Target, the Stress responsive A/B Barrel Domain-containing protein (the sequence may be one domain of it): MITHIVFFKLMDRSSRNIEKARDVLLSMSGKIPQLRHLEVGVDVLRSERSYDLALVTKFDSLEDLQAYQAHPVHVDVTKYIASVIESAVAVDYESEI
Starting binder, a 63-residue minibinder: SREERERAAIETLVGIVKAEGAADSPREILRIAKKWLRENGFSEEQVTDLANYLVYVFFKDVI

Here is the predicted structure of the unmutated complex.
């Protein structure tokens, strides 16, 4: 199984904008067959090193991760998210669960 | 055609962003793209649309 984790820092870090970005990411729920797990977290620590949002997703394979990234629902979500973030970092790893 | 010119612009801008080491910064991608597009005679509507699309191109495999 592949776990795909992304941390986002928004250009405008207000609670309203963070909540909207979270809701847009969550809107993928139930719409993408390959997306086995979807979690979106809002940072609660708010330290100097903190990002604003975490996306945690799981897929059966790298092939399924690629299908998710090409899916029309994901394309639309990506267009919005890319327009509002200052930066993003990602980790992709094999996991048993 | 307009579509061919826009496609060629995106291809050129991908190269410029990579050469400047800016591929992981939406802000820097937007800055680079908007400056180049304005200098190359694109309308403000095209500047906005193509710059946003360029950010999508760099981040579609991240998100």
């Amino acid at each position: 199984m592949i776990t795909h984790i992304v941390f986002f820092k928004l250009m405008d870090r207000s609670s309203r904008n963070i909540e909207k970005a979270r809701d847009v990411l969550l809107s993928m729920s139930g719409k993408i067959p390959q997306l086995r797990h979807l979690e979106v977290g809002v940072d609660v620590l708010r330290s100097e090193r903190s990002y604003d949002l975490a996306l945690v997703t799981k897929f059966d394979s790298l092939e399924d991760l690629q299908a998710y990234q090409a899916h029309p629902v994901h394309v639309d979500v990506t267009k919005y998210i890319a327009s509002v973030i200052e930066s993003a970092v990602a980790v992709d790893y094999e996991s048993e669960i | 055609s307009r579509e061919e010119r826009e496609r060629a612009a995106i291809e050129t801008l991908v190269g410029i962003v990579k050469a400047e080491g800016a591929a992981d910064s939406p802000r820097e991608i937007l800055r680079i793209a908007k400056k180049w597009l304005r200098e190359n005679g694109f309308s403000e509507e095209q500047v906005t649309d193509l710059a946003n699309y360029l950010v999508y191109v760099f981040f579609k495999d991240v998100i």

Every structure and every effect on binding described here comes from a prediction model, not from a laboratory test.

### Binder position 45

The running best is, for now, the starting design. Its Glu45 sits on helix 3 of the binder and makes no steady contact with the target. The replacement keeps the negative charge but shortens the side chain. Is p.Glu45Asp an upgrade?

No, more of a sidegrade: predicted binding stays about the same, and the starting design remains the running best. The model doesn't place Asp45 with confidence, so there is no contact to interpret. A likely reason for the flat result is that this position has little to do with the target in the first place.

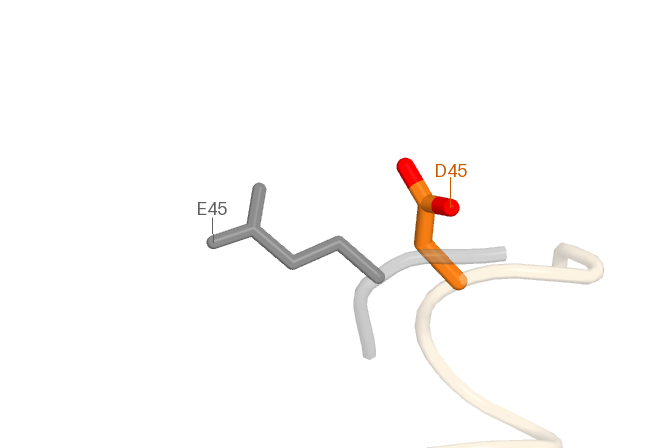
Close-up of p.Glu45Asp, with the old side chain in gray and the new one in orange; target residues are drawn in blue, but none is close enough to appear here. The close-ups each come from a single predicted structure, whose polar contacts are dashed; the text goes by what most predictions agree on, which may be fewer bonds.

### Binder position 26

Pro26 is on helix 2 of the binder, where it packs against Ile85 and Glu86 of the target. The replacement swaps a compact, nonpolar side chain for a polar, aromatic one. Is p.Pro26His expected to be affinity-enhancing or affinity-reducing?

Expected to be enhancing, and by a large margin, so this variant becomes the running best. His26 packs against the target's Met11, Ser83 and Glu86. Its side chain hydrogen-bonds to the backbone of Ala82 and Ile85, and its own backbone pairs with that of Glu86. Nearby, the binder's Ser25 gains a hydrogen bond to Glu86, while Tyr56 gives up its packing on Val75. The probable advantage is polarity: a histidine side chain can form hydrogen bonds that a proline side chain cannot.

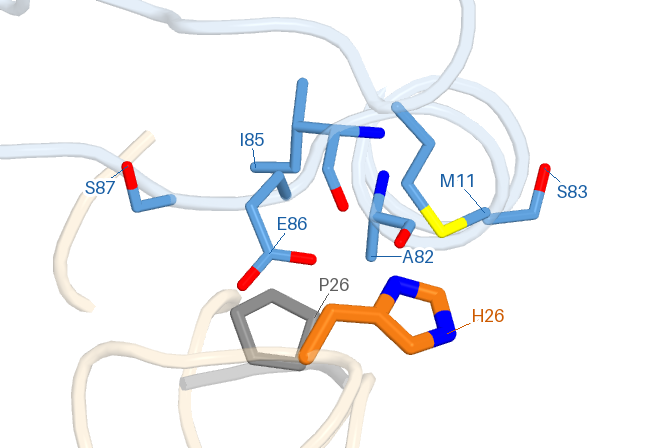
Close-up of p.Pro26His beside target residues Met11, Ala82, Ser83, Ile85, Glu86 and Ser87.

### Binder positions 25, 26 and 49

Three replacements arrive together: p.Ser25Asp, p.His26Pro and p.Asp49Glu. In the running best, Ser25 hydrogen-bonds to the target's Glu86, and His26 holds the packing and hydrogen bonds just described. Asp49, on helix 3, has no steady contact. Is the trio an upgrade over the running best for binding?

No, it's a downgrade, and the predicted loss is large; the running best keeps His26. None of the three new residues is placed with confidence, so their contacts can't be read. The loss belongs to the trio as a whole. One plausible contributor is charge, since Asp25 would put a negative side chain where Ser25 had met the negative Glu86.

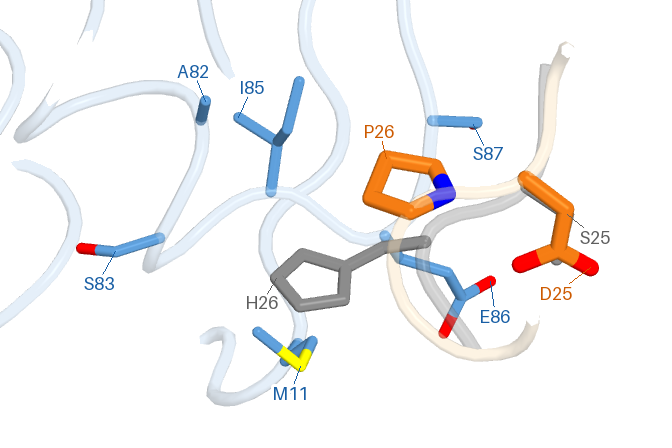
Close-up of p.His26Pro and p.Ser25Asp beside target residues Met11, Ala82, Ser83, Ile85, Glu86 and Ser87.

### Binder positions 11, 26 and 30

Another trio: p.Glu11Arg on helix 1, with p.His26Pro and p.Leu30Arg on helix 2. Glu11 and Leu30 have no steady contact with the target, whereas His26 has its full set around Ala82 to Glu86. The second replacement restores the starting design's proline. Tell me whether this variant gains or loses affinity for the target.

It is predicted to gain affinity, and the gain is large, so all three replacements carry forward. Pro26 packs against Ile85, Glu86 and Ser87. Arg30 packs against Met11, and its side chain hydrogen-bonds to the backbone of Ala82 and Ile85, the same two partners His26 had. The binder's Arg27 also gains a backbone-to-backbone hydrogen bond with Glu86. Arg11 still touches nothing steadily. The new contacts suggest that Arg30, long and polar, takes over the hydrogen bonding, but this variant alone can't separate its share from the others'.

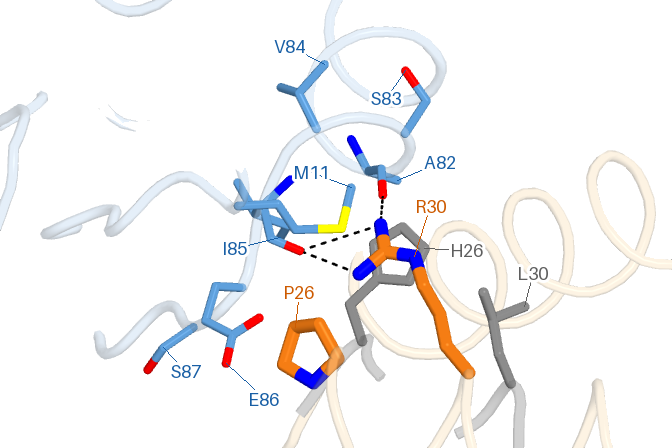
Close-up of p.His26Pro and p.Leu30Arg beside target residues Met11, Ala82, Ser83, Val84, Ile85, Glu86 and Ser87.

### Binder position 26, with phenylalanine

In the running best, Pro26 packs against the target's Ile85, Glu86 and Ser87. The replacement is larger and aromatic. Does p.Pro26Phe cost us anything in binding to the target?

Yes, some binding is predicted to be lost, and Pro26 stays. Phe26 packs against the same three target residues, so the change shows up in its neighbors. Arg27 loses both its backbone hydrogen bond with Glu86 and its packing there, and Val55 comes away from Ile85. Phe59 picks up Phe8, Thr78 and Ile81, which evidently doesn't make up the difference. The bulk of the phenylalanine ring may be what disturbs Arg27 next door.

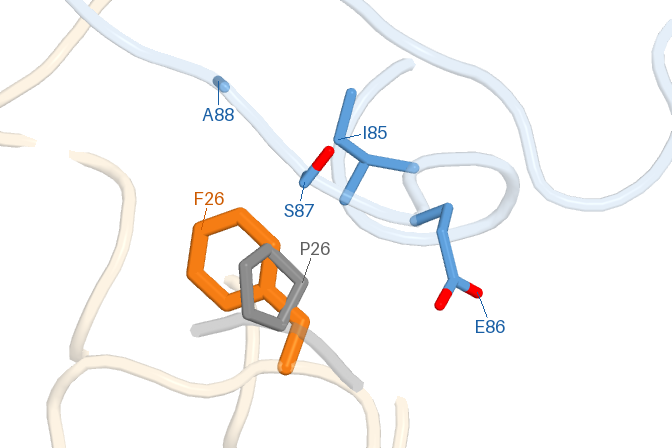
Close-up of p.Pro26Phe beside target residues Ile85, Glu86, Ser87 and Ala88.

### Binder position 33

Ala33 is on helix 2 of the binder and has no steady contact with the target. The replacement removes its only side-chain carbon. Is p.Ala33Gly an upgrade?

No, more of a sidegrade, with predicted binding about the same; the running best is unchanged. Gly33 has no steady contact either. Glycine usually makes a helix more flexible, but no predicted cost to binding shows up here, probably because the position lies away from the target.

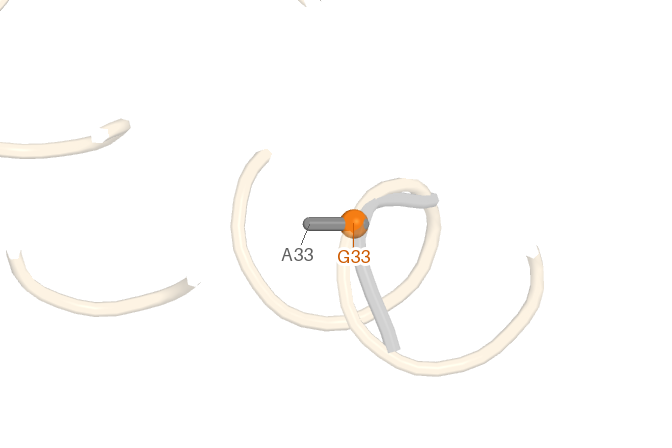
Close-up of p.Ala33Gly, with no target residue close enough to be drawn.

### Binder position 59

Phe59, on helix 3 of the binder, packs against Ala88 of the target in the running best. The replacement is still hydrophobic, but smaller and no longer aromatic. Is p.Phe59Ile expected to be affinity-enhancing or affinity-reducing?

Expected to be enhancing, by a plain margin, and Ile59 enters the running best. It packs against the target's Thr78, Ile81 and Ala82 in place of Ala88. Ile63 of the binder also gains packing on Val6, while Val55 loses Ile85. The likely reason is size: the smaller side chain seems to settle among these residues where the ring did not.

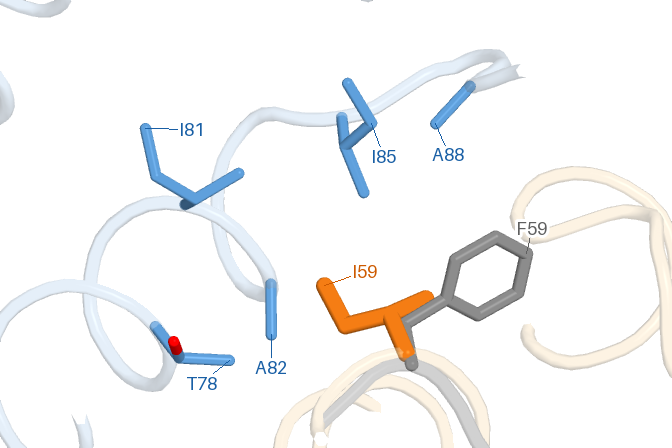
Close-up of p.Phe59Ile beside target residues Thr78, Ile81, Ala82, Ile85 and Ala88.

### Binder positions 53, 60 and 63

Three replacements come together: p.Tyr53Asp, p.Lys60Gln and p.Ile63Trp. Tyr53 has no steady contact, and Lys60 only grazes the target's Gln69, His74 and Thr78. Ile63, at the binder's C-terminal end, does far more. Its backbone hydrogen-bonds to His4, Tyr68 and His74, and its side chain packs against Val6, Phe8, Thr78 and Ile81. Is this variant an upgrade over the running best for binding?

No, it's a downgrade, with a large predicted loss, and all three original residues stay. Trp63 keeps the backbone hydrogen bonds and reaches Ala82, Ile85 and Ala88, but it gives up Val6. Ile59 loses Thr78 and Ile81, and Tyr56 loses Val75. Gln60 grazes the same residues as before, and Asp53 touches nothing steadily. Tryptophan's bulk may be crowding Ile59, though the trio leaves the blame unassigned.

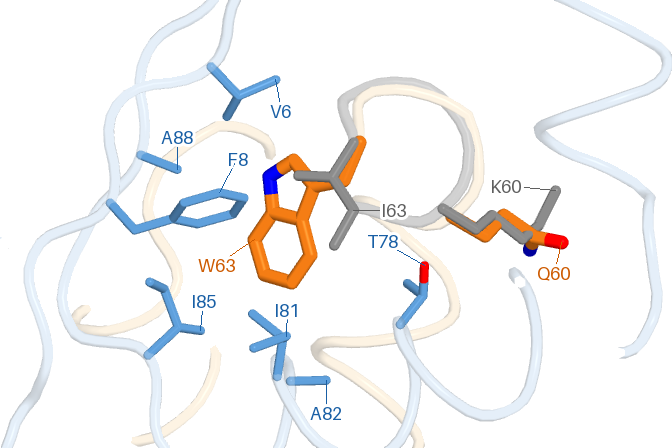
Close-up of p.Ile63Trp and p.Lys60Gln beside target residues Val6, Phe8, Thr78, Ile81, Ala82, Ile85 and Ala88.

### Binder position 30, with isoleucine

Arg30 packs against the target's Met11, and its side chain hydrogen-bonds to the backbone of Ala82 and Ile85. The replacement is hydrophobic and uncharged. Tell me whether the p.Arg30Ile variant gains or loses affinity for the target.

It is predicted to lose affinity, and heavily, so Arg30 stays. Ile30 makes only marginal contact with Met11, and both hydrogen bonds are gone. The simplest inference is that a hydrocarbon side chain can't replace the hydrogen bonding arginine provides here.

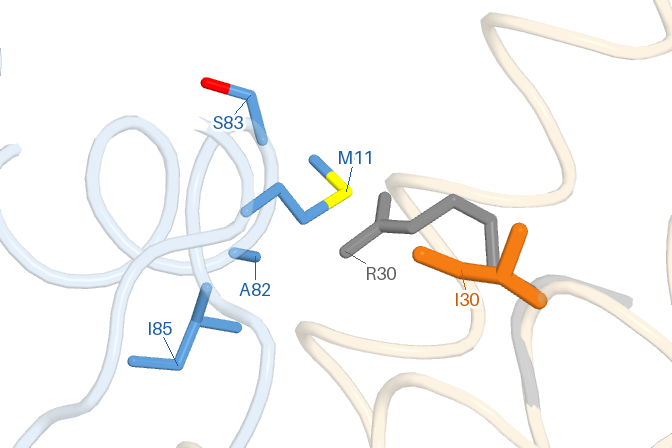
Close-up of p.Arg30Ile beside target residues Met11, Ala82, Ser83 and Ile85.

### Binder positions 43, 49 and 53

This variant combines p.Ser43Thr, in a loop, with p.Asp49Arg and p.Tyr53Glu on helix 3. None of the three original residues has a steady contact with the target. Does the combination cost us anything in binding to the target?

No cost; binding is predicted to hold at about the same level, and the running best stands. Thr43, Arg49 and Glu53 make no steady contact either, even though two of them change charge. Distance from the target is the probable explanation, although small opposing effects within the trio can't be ruled out.

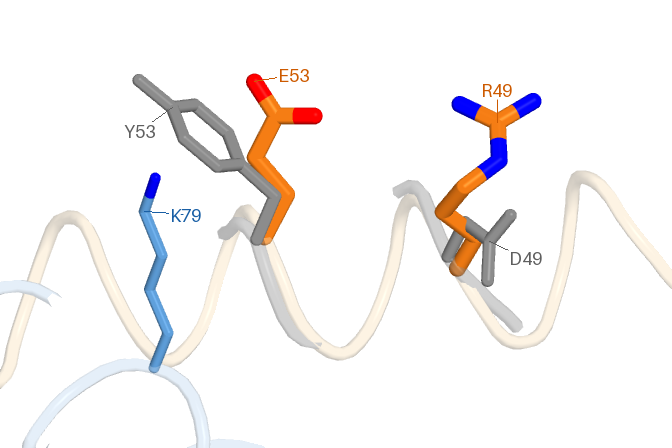
Close-up of p.Tyr53Glu and p.Asp49Arg, with target residue Lys79 nearby.

### Binder position 30, with asparagine

Arg30 is replaced again, this time by a side chain that is polar but shorter and uncharged. The contacts at stake are the packing on the target's Met11 and the hydrogen bonds to the backbone of Ala82 and Ile85. Is p.Arg30Asn an upgrade?

No, a downgrade by prediction, though not as severe as with isoleucine, and Arg30 stays. Asn30 has no steady contact with the target. Polarity alone seems not to be enough, and the shorter side chain probably fails to reach. The contacts don't explain why asparagine fares better than isoleucine, which at least grazes Met11.

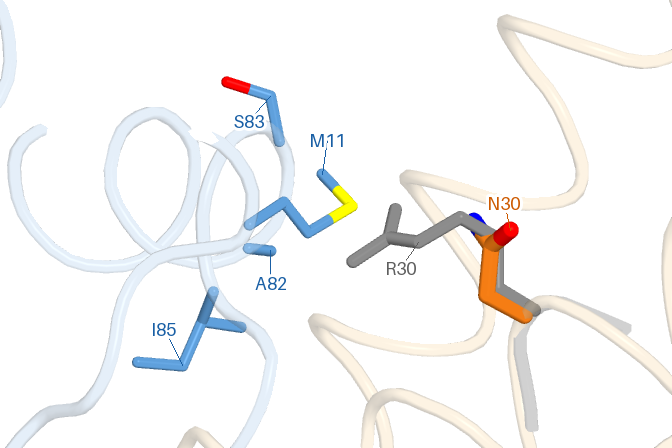
Close-up of p.Arg30Asn beside target residues Met11, Ala82, Ser83 and Ile85.

### Binder position 56, with arginine

Tyr56, on helix 3 of the binder, packs against the target's Val75, Thr78 and Lys79. The replacement trades an aromatic ring for a long, positively charged side chain. Is p.Tyr56Arg expected to be affinity-enhancing or affinity-reducing?

Expected to be reducing, by a plain margin, so Tyr56 stays. Arg56 packs against Thr78, Lys79 and Ala82 but no longer against Val75, and Ile63 loses Val6. The likely problem is charge, because Arg56 lies close to Lys79, which is also positive.

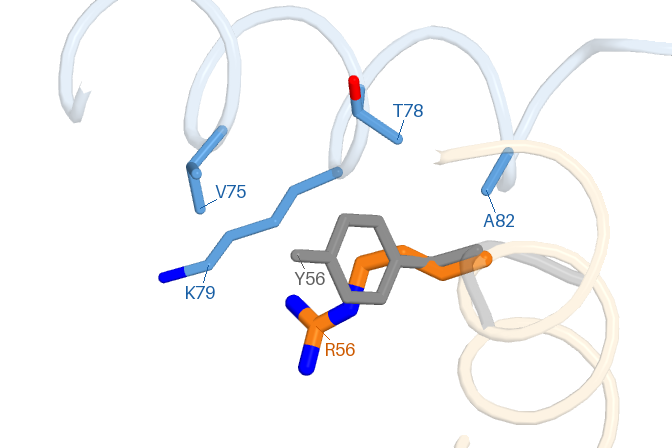
Close-up of p.Tyr56Arg beside target residues Val75, Thr78, Lys79 and Ala82.

### Binder position 62

Val62 is near the end of helix 3, and its contribution is a backbone hydrogen bond to the target's His4. The replacement is polar and similar in size. Is p.Val62Asn an upgrade over the running best for binding?

No, it's a sideways move: predicted binding is about the same, and Val62 stays. That is surprising, given the contacts. Asn62 only grazes His4, Val6, Gln69 and Ala90, Ile59 loses Ile81, and the backbone of Ile63 loses its hydrogen bond to Tyr68. From these losses one would have expected a drop in predicted affinity, and nothing in the contacts accounts for its holding steady.

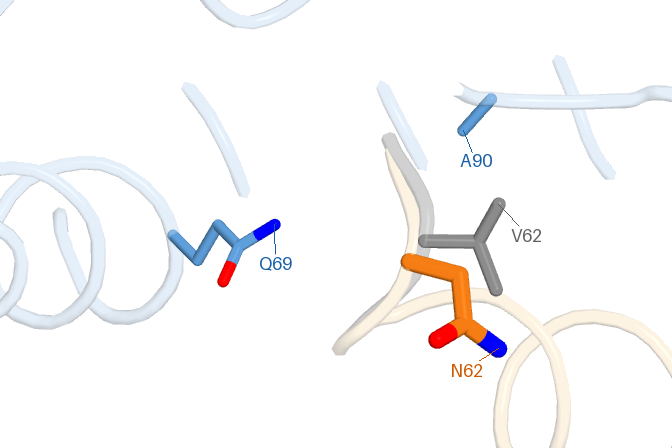
Close-up of p.Val62Asn beside target residues Gln69 and Ala90.

### Binder position 56, with phenylalanine

Here Tyr56, packed on the target's Val75, Thr78 and Lys79, loses only its hydroxyl group. The aromatic ring remains. Tell me whether the p.Tyr56Phe variant gains or loses affinity for the target.

Neither; affinity is predicted to be about unchanged, and the running best keeps its tyrosine. Phe56 packs against the same three residues. The hydroxyl group therefore appears to matter little, and the ring can do the packing without it.

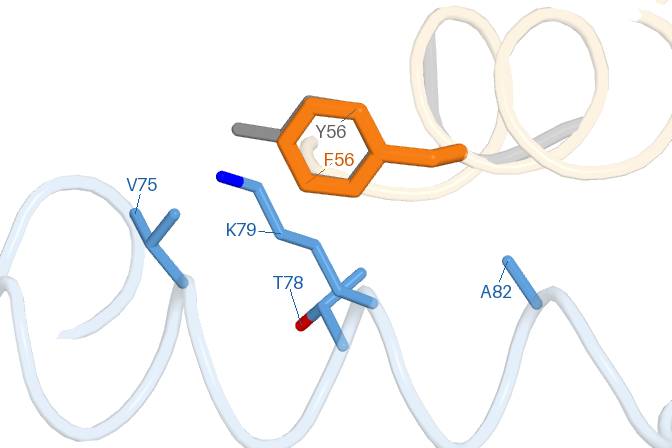
Close-up of p.Tyr56Phe beside target residues Val75, Thr78, Lys79 and Ala82.

### Binder positions 14, 19 and 53

Two replacements on helix 1, p.Val14Thr and p.Ala19Arg, are joined by p.Tyr53Glu on helix 3. None of the original residues has a steady contact with the target. Does this variant cost us anything in binding to the target?

No cost; binding is predicted to hold at about the same level, and nothing is carried forward. Thr14, Arg19 and Glu53 make no steady contact. As before, positions away from the target seem to tolerate changes in polarity and charge, at least as a group.

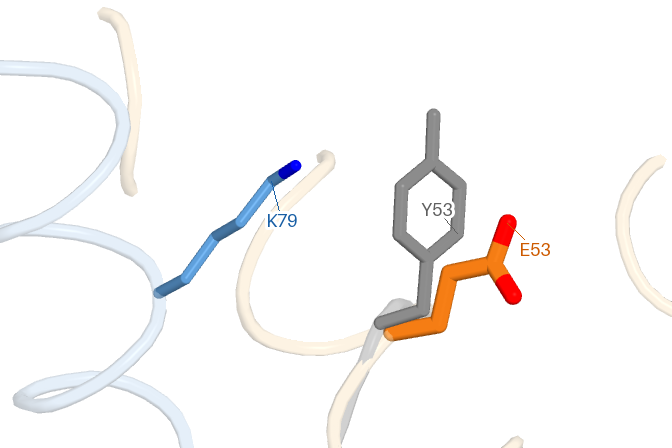
Close-up of p.Tyr53Glu, with target residue Lys79 nearby.

### Binder positions 30, 55 and 61

This trio is p.Arg30Tyr, p.Val55Tyr and p.Asp61His, and each original residue touches the target. Arg30 has its packing on Met11 and its two hydrogen bonds, Val55 packs against Ala82, and the backbone of Asp61 hydrogen-bonds to Gln69. Is this variant an upgrade?

No, a downgrade, with a large predicted loss, and the running best is kept. None of the three new residues is placed with confidence, so the contacts can't say which one does the damage. Losing Arg30 is a reasonable suspect, since both single replacements there also weaken predicted binding, but Tyr55 and His61 may contribute.

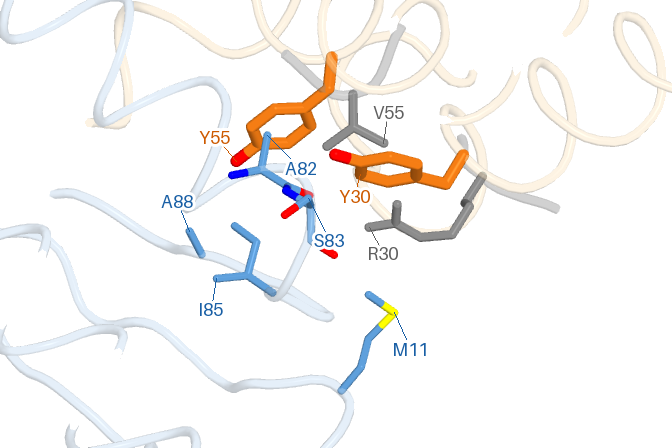
Close-up of p.Arg30Tyr and p.Val55Tyr beside target residues Met11, Ala82, Ser83, Ile85 and Ala88.

### Binder position 7

Arg7 is on helix 1 of the binder and has no steady contact with the target. The replacement reverses its charge. Is p.Arg7Glu expected to be affinity-enhancing or affinity-reducing?

Expected to be neither; predicted binding stays about the same, and Arg7 remains. Glu7 has no steady contact either. Even a full charge reversal seems to pass unnoticed here, presumably because no target residue is near enough to respond.

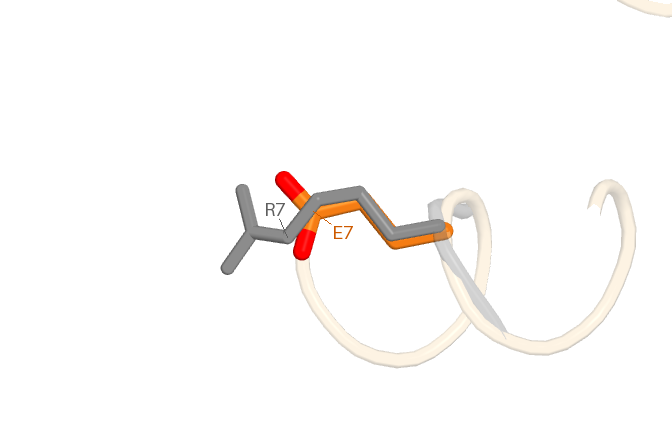
Close-up of p.Arg7Glu, with no target residue close enough to be drawn.

### Binder position 56, with glutamate

Tyr56 and its packing on the target's Val75, Thr78 and Lys79 come up once more. This replacement removes the ring and brings in a negative charge. Is p.Tyr56Glu an upgrade over the running best for binding?

No, it's a sideways move, with predicted binding about the same, and Tyr56 stays. Glu56 packs only against Lys79, and Ile63 loses Val6. The opposite charges of Glu56 and Lys79 may offset the lost packing, which would fit with arginine doing worse at the same position.

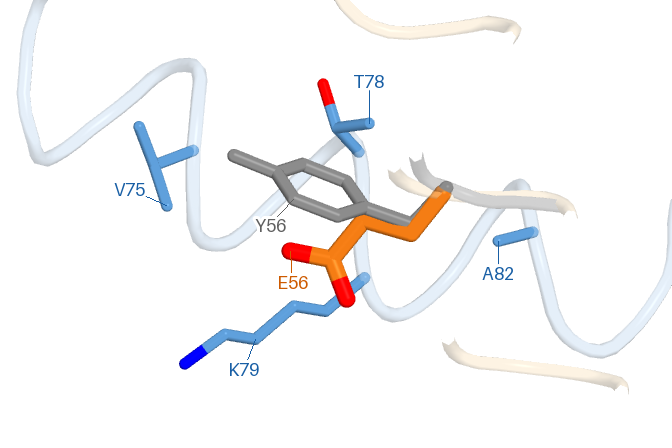
Close-up of p.Tyr56Glu beside target residues Val75, Thr78, Lys79 and Ala82.

### Binder position 59, with tryptophan

Ile59 packs against the target's Thr78, Ile81 and Ala82. The replacement is much larger and aromatic. Tell me whether the p.Ile59Trp variant gains or loses affinity for the target.

It is predicted to lose affinity, by a large margin, and Ile59 stays. Trp59 packs against Ala88 instead, as Phe59 did before it, and Ile63 again loses Val6. Size is the likely cause, since neither large aromatic side chain keeps the contacts that isoleucine makes.

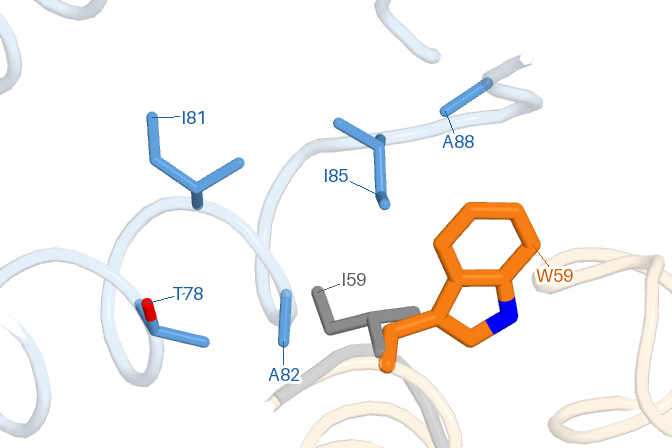
Close-up of p.Ile59Trp beside target residues Thr78, Ile81, Ala82, Ile85 and Ala88.

### What this target wants from a binder

The overall best is the variant that brought in Ile59. It differs from the starting design by p.Glu11Arg, p.Leu30Arg and p.Phe59Ile, and its predicted binding is far better.

Final binder: SREERERAAIRTLVGIVKAEGAADSPREIRRIAKKWLRENGFSEEQVTDLANYLVYVFIKDVI

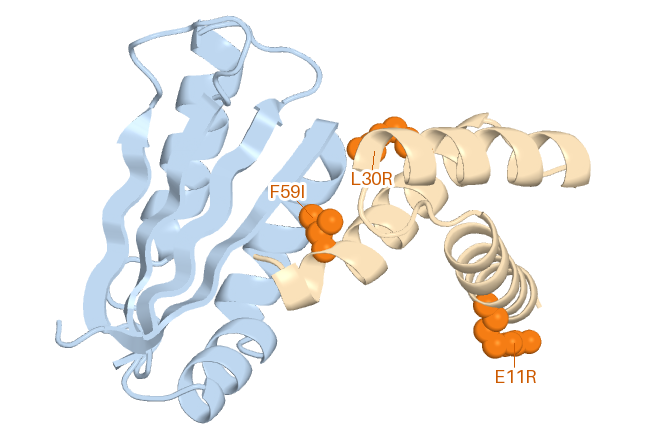
The whole final complex, with the target in pale blue, the binder in pale orange, and the side chains that differ from the starting design as orange spheres.

The predictions favor a long, polar, positively charged side chain at binder position 30, able to pack on the target's Met11 and hydrogen-bond to the backbone of Ala82 and Ile85. Isoleucine and asparagine both fall short there. Position 59 favors a mid-sized hydrophobic residue that packs among Thr78, Ile81 and Ala82; phenylalanine and tryptophan both look too large.

Position 56 faces Lys79. An aromatic ring or a negative charge is tolerated, while a positive charge is best avoided. At position 26 the best choice may depend on the surroundings. Histidine far outdoes proline when residue 30 is leucine, proline serves well alongside Arg30, and phenylalanine is worse than proline there. Histidine together with Arg30 remains untested.

Arg27, which forms a salt bridge with the target's Glu86, was never replaced, so its importance is only inferred. At the end of helix 3, the backbones of Asp61, Val62 and Ile63 hydrogen-bond to the target, yet Val62 tolerates asparagine. Tryptophan at 63, and tyrosine at 55 with histidine at 61, appear only in combinations that are predicted to lose heavily, so caution is sensible but the individual blame is unknown. Positions without steady contact, such as 7, 33 and 45, appear free to vary with little effect on predicted binding.